The target was a cupin from Bacteroidota: MTVTKINIKSTLDSISELWKLKEVGRVNNHRLQMIKLKGEFEMHKHDEGDKLFYVLEGTLFLEFPTKEVEEIKEGECVIVPKSLEQKPFSPDGVSLLILELA

The starting design was a 75-residue minibinder: QSIVEKVKEQVQRMRRMMEEGASPNKILQALNEFNSENGLSFDAFVELVKEYGSEEEIRILEEVLERFRKEFGHI

Here is the predicted structure of the unmutated complex.
Amino acid sequence: MTVTKINIKSTLDSISELWKLKEVGRVNNHRLQMIKLKGEFEMHKHDEGDKLFYVLEGTLFLEFPTKEVEEIKEGECVIVPKSLEQKPFSPDGVSLLILELA
Amino acid sequence: QSIVEKVKEQVQRMRRMMEEGASPNKILQALNEFNSENGLSFDAFVELVKEYGSEEEIRILEEVLERFRKEFGHI
């Protein structure tokens, strides 16, 4: 039996492409992933399960169908319930740690 | 050059990127850069293509969006 240690800073520094998920580990039946994104994508939802976004650097914005926008700053996280529509965006860029069902 | 002409050119650029094997994340990055340079939102770009684009350009956009959904729909 061994433990898995993940250096988040060095792993994040290894990511050179925007909008490309990198799986960095598994916890039970969940995958732990990292991504850098800048700009936006269209409104969508995740029917598979809840999703946690933790902001490592920068700021994430989530727009909802009500047009309300939630701002998630460095060191904060947000849990998006399954099937809730949201549009992620970050005009200045954001780096995320993501936990979701595998 | 008008914004409509620039938008139509960007659609053709994305088509060429797809033909050359560019990944969906590279195509989205190019679109976001174009939109930022031109003061457009993602939705505004889509609306302009749907309103002023040829049937071919609309079909290209729809294929691009489908690739985005497949790749990014779980983000």

The site centred on two target loop segments, E17 to L21 and K38 to H46, with neighbouring strands contributing residues such as I35, K51 and K87. Binder helix 2 lay against target E17, L18 and W19 and reached G39 and E40. Helices 3 and 4 met the target's E40–F41–E42 stretch, and the binder's C-terminal tail hydrogen-bonded through its backbone to target H44, H46 and K51.

All structures and binding changes here were computed, not measured. Each mutant was made from the best design so far, called the parent sequence, and compared with it.

## Mutant 1: G73T/H74Y

With G73T/H74Y, the predicted result was essentially no change in binding. In the binder's tail, T73 gained a backbone hydrogen bond to target H46, while Y74 kept the backbone bond to target K51 and added packing against L21 and E100. The extra contacts brought no evident benefit, and the parent sequence was kept.

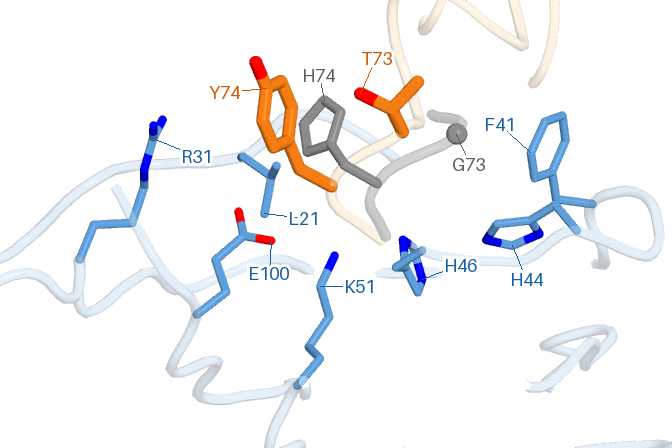
G73T/H74Y near target L21, H46, K51 and E100, with old side chains in gray, new ones in orange and target residues in blue. These views use one predicted model apiece and draw its polar contacts as dashes; the text goes by what most predictions agree on, which may be fewer bonds.

## Mutant 2: L28K/D43H

For L28K/D43H, the computed consequence was a large loss of binding. Binder L28 had rested on target W19, and binder D43 had formed a salt bridge with target K87. The mutant could not be placed reliably, so its contacts were unknown. Putting a charge against an aromatic surface and removing an ion pair were both plausible costs.

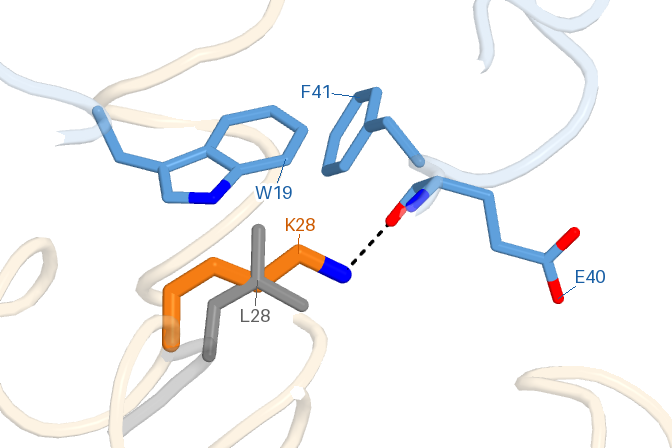
L28K beside target W19, E40 and F41.

## Mutant 3: K26E/F42Y

The model suggested that K26E/F42Y hardly affected recognition of the target. Binder E26 gave up the lysine's salt bridge to target E17, while Y42 kept the phenylalanine's contacts with target E40 and E42 and also reached F41. A loss and a gain may have cancelled, or both may have been small. The pair was not adopted.

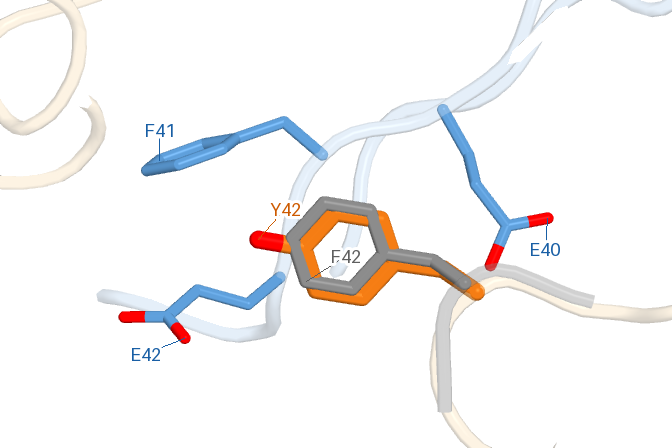
F42Y alongside target E40, F41 and E42.

## Mutant 4: F68Y/R69H

F68Y/R69H was a predicted setback. On binder helix 4, Y68 added target W19 to its contact with F41. H69 touched target F41, E42 and H44, but offered E42 a hydrogen bond where arginine had made a salt bridge. Losing the charge pair may have outweighed the broader packing, although the new tyrosine hydroxyl could also have been at fault.

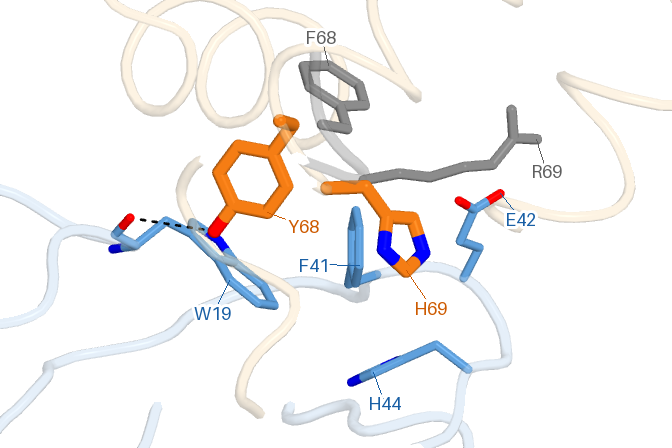
F68Y/R69H with target W19, F41, E42 and H44.

## Mutant 5: L28M/F42Y

Relative to the parent sequence, L28M/F42Y greatly strengthened the modelled association. Binder M28 lay against both target W19 and F41, where leucine had reached only W19, and binder Y42 again picked up target F41. In the tail, H74 gained packing and a hydrogen bond with target E100, while I75 left target L21.

A flexible methionine is well suited to fitting between aromatic rings, and the two new side chains may have enclosed target F41 together. F42Y had previously been paired with a charge reversal that could have masked a benefit, so neither substitution could take sole credit. This mutant became the parent sequence.

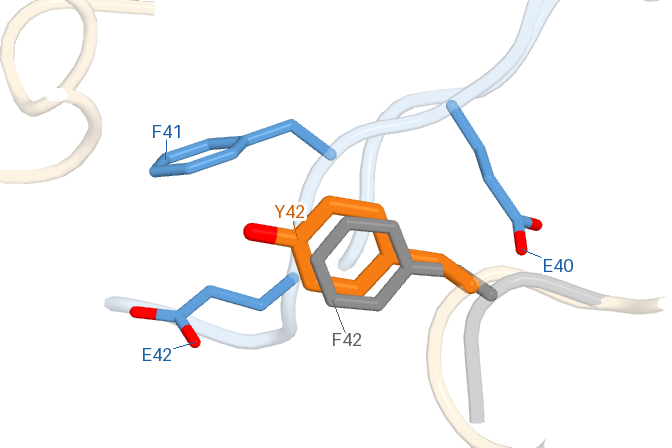
F42Y against target E40, F41 and E42.

## Mutant 6: K26N/Y42H

When the binder took on K26N/Y42H, the predicted result was a loss of binding. N26 only grazed target E17, the lysine's salt-bridge partner. The smaller H42 ring stayed on target E40 but no longer covered F41 or E42, and the tail lost contacts with target E100 and P88. Either substitution could have been responsible.

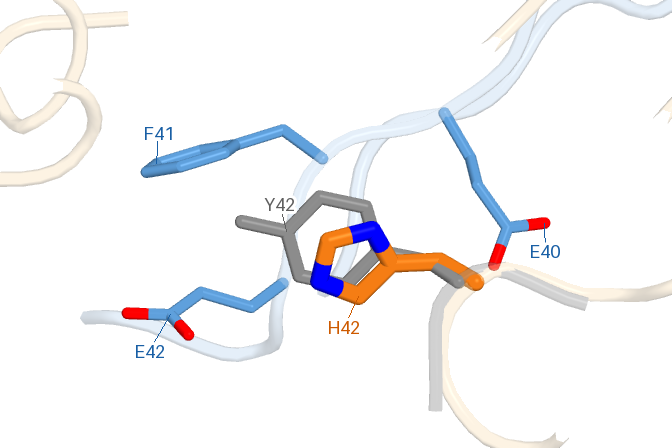
Y42H next to target E40, F41 and E42.

## Mutant 7: Y52E/F72L

The computed effect of Y52E/F72L on complex formation was a gain. Binder position 52 made no lasting target contact as either residue, and L72 sat against target W19 and F41 as phenylalanine had. The contacts therefore did not explain the improvement, though leucine may have fitted between the rings more easily. Both substitutions were carried into the new parent sequence.

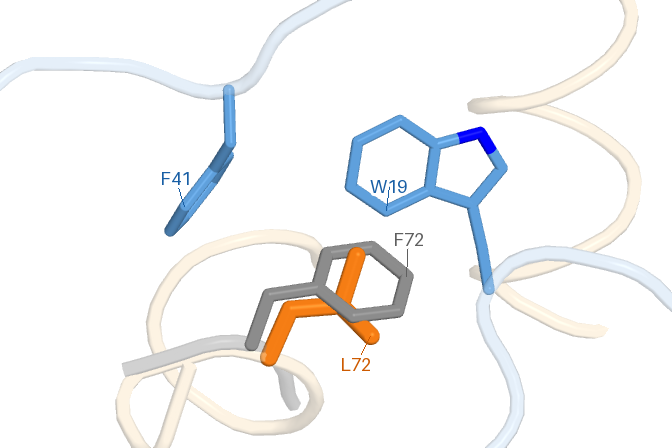
F72L with target W19 and F41.

## Mutant 8: N25D/I75W

The model indicated that N25D/I75W severely hindered recognition. Binder N25 had hydrogen-bonded to the backbone of target L18. Aspartate, which lacks the amide donor, lost that bond and put a negative charge near target E17.

Binder W75 reached a wider hydrophobic surface, including target L37, F53 and I98, but its backbone traded bonds to target H44 and Q86 for one to K51. Binder H74 also lost its bond to target E100. The added packing apparently could not pay for the disturbed polar contacts.

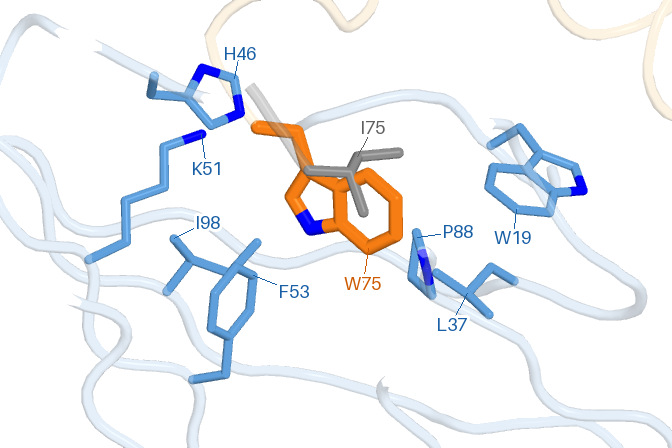
I75W among target W19, L37, F53, P88 and I98.

## Mutant 9: K26R/G73R

K26R/G73R left the binder predicted to hold the target about as tightly as before. R26 preserved the salt bridge to target E17, and R73 made the same backbone hydrogen bond to target H46 that glycine made in the parent sequence. Neither arginine added an interaction, and neither was retained.

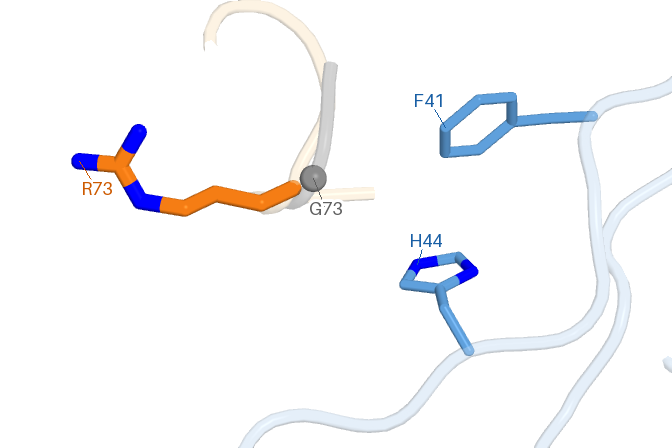
G73R near target F41 and H44.

## Mutant 10: N32L/S41Y

N32L/S41Y was a major setback in the predictions. Binder N32 had lain against target G39 and hydrogen-bonded to the backbone of E40. Leucine, unable to make that bond, turned to target W19, which binder M28 and I75 ceased to touch. Binder Y41, like the serine before it, only brushed target E40. The lost amide offered a plausible explanation, though this pair could not establish it.

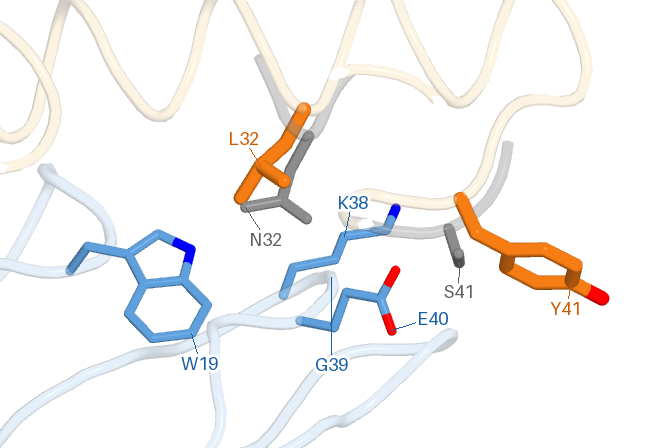
N32L/S41Y with target W19, K38, G39 and E40.

## Mutant 11: K26R/N32H

Compared with the parent sequence, K26R/N32H greatly weakened the computed association. Binder R26 kept the salt bridge to target E17, whereas H32 leaned on target K38 and G39 without bonding to the E40 backbone. Since K26R had been tolerated in mutant 9, suspicion fell on N32H. Polarity alone seemed insufficient there, perhaps because the bond required asparagine's particular reach and geometry.

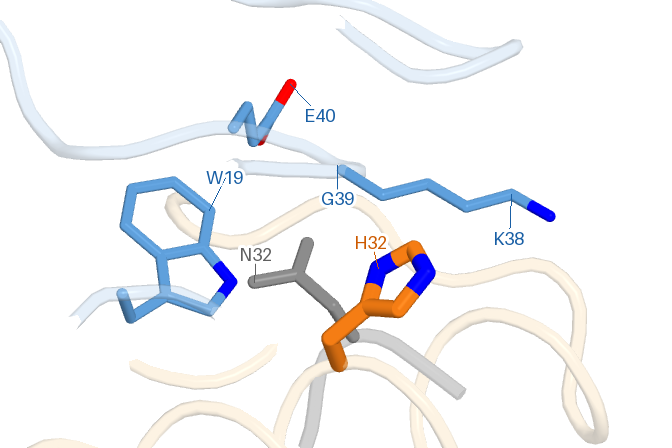
N32H beside target W19, K38, G39 and E40.

## Mutant 12: Y42H/R69M

Introducing Y42H/R69M resulted in weaker predicted binding. Binder H42 again failed to cover target F41 and E42. M69 spread over target F41, E42 and H44 but, being neutral, could not replace arginine's salt bridge to E42. Each loss echoed an earlier unfavorable pair, and their contributions could not be separated.

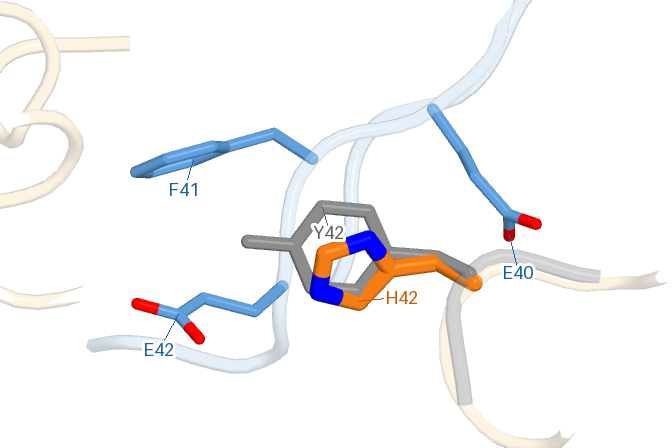
Y42H facing target E40, F41 and E42.

## Mutant 13: K26R/Y42N

For K26R/Y42N, the modelled consequence was a loss of affinity. Binder R26 still paired with target E17. N42 kept its backbone hydrogen bond to target E40 and even added one from its side chain, but surrendered the packing on target F41 and E42. Given the earlier tolerance of K26R, this suggested that a large ring was worth more here than another hydrogen bond.

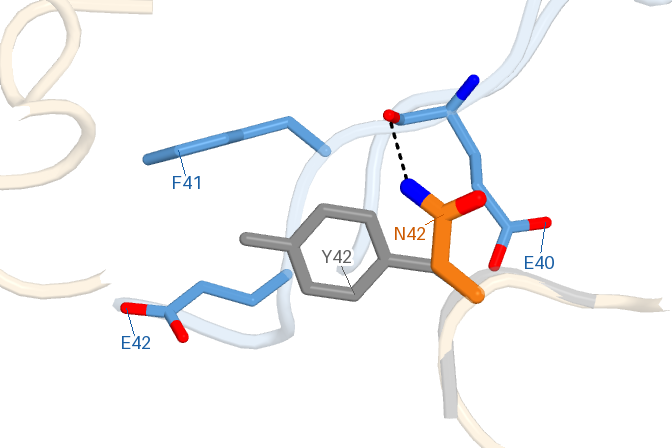
Y42N with target E40, F41 and E42.

## Mutant 14: N32H/H74N

According to the model, N32H/H74N badly impaired recognition. Binder H32 lost the bond to the target E40 backbone and merely skimmed K38. Binder H74 had lain against target L21 and E100 and hydrogen-bonded to R31 and E100. The shorter N74 gave these up for target H46, keeping its backbone bond to K51. Binder M28 also left target W19, so the damage may have involved both helix 2 and the tail.

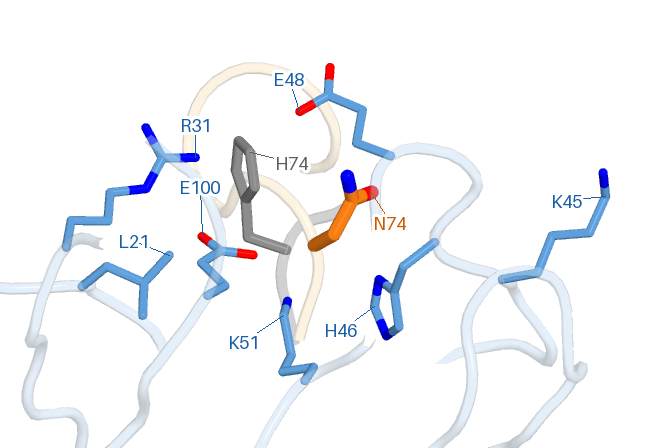
H74N among target L21, R31, H46, K51 and E100.

## Mutant 15: L48I/K70A

L48I/K70A left the expected grip on the target much the same. Neither binder position, on helices 3 and 4 respectively, engaged the target consistently before or after substitution, which fitted the neutral result. The parent sequence stood.

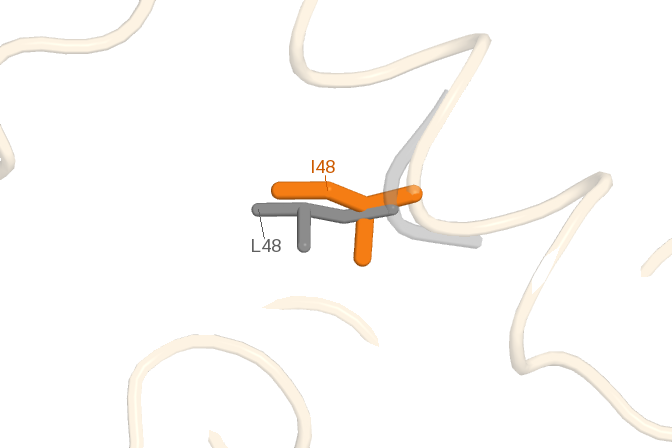
L48I, with no target residue close enough to be drawn.

## Mutant 16: M28L/L72R

M28L/L72R was a step backward in predicted binding. The restored binder L28 touched both target W19 and F41 this time, as methionine had. R72, however, abandoned those rings and scarcely reached target L21, and binder H74 lost its hold on target E100. A charged side chain probably suited the aromatic patch poorly, although the reversion may also have cost something.

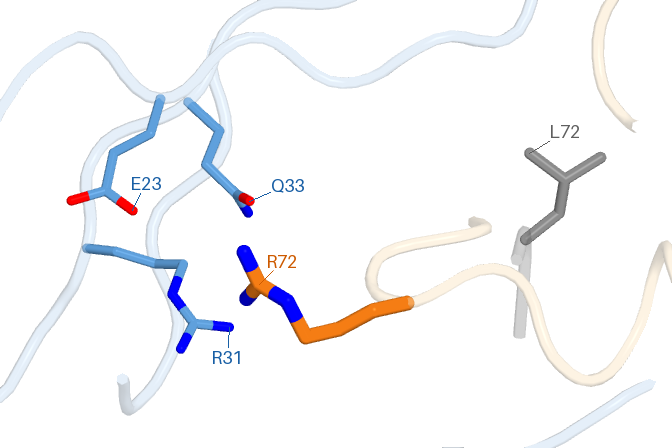
L72R near target E23, R31 and Q33, with the old binder laid onto the new pose.

## Mutant 17: M28Y/R69Q

Against the parent sequence, M28Y/R69Q sharply weakened the modelled association. Binder Y28 retained target W19 and F41 and added a hydrogen bond to the E40 backbone, while Q69 lost the salt bridge to target E42. Binder Y42 also came off target F41, and I75 off target Q86 and P88. The bulky ring may have crowded the interface, compounding the lost charge pair.

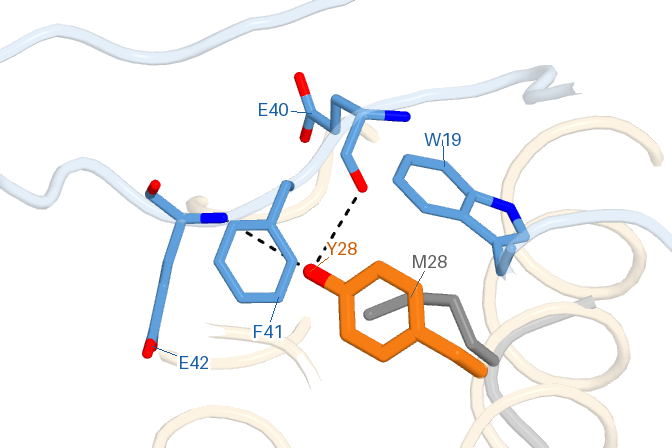
M28Y beside target W19, E40, F41 and E42.

## The final design

The best design carried L28M/F42Y from mutant 5 and Y52E/F72L from mutant 7, and was predicted, with a confidently modelled interface, to bind far better than the start.

Its sequence was: QSIVEKVKEQVQRMRRMMEEGASPNKIMQALNEFNSENGLSYDAFVELVKEEGSEEEIRILEEVLERFRKELGHI

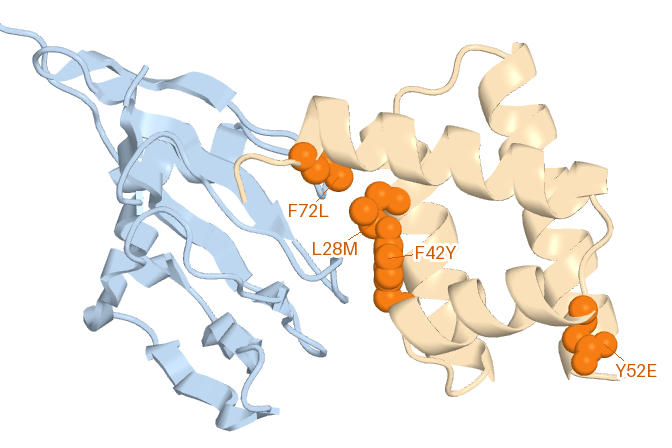
The whole final complex, with the target in pale blue, the binder in pale orange and the side chains that differ from the start as orange spheres.

The predictions favored a binder that surrounded target W19 and F41 with well-fitting hydrophobic side chains: methionine at 28, leucine at 72, phenylalanine at 68 and a large ring, tyrosine, at 42. Around that patch they favored asparagines at binder positions 25 and 32 to bond to the target backbone, and arginine at 69 to pair with target E42. Every mutant that replaced N32 fared far worse. Either lysine or arginine served at binder position 26, opposite target E17, and D43 supplied an acid for target K87. In the tail, H74 and I75 combined side-chain packing with backbone hydrogen bonds.

Because substitutions came in pairs, these individual preferences remained inferences. The predictions argued against charge at binder positions 28 and 72, an acid at 25, smaller polar residues at 42, neutral replacements at 69, and bulky rings at 28 or 75. Above all, they disfavored gaining extra packing at the expense of the existing hydrogen bonds and salt bridges.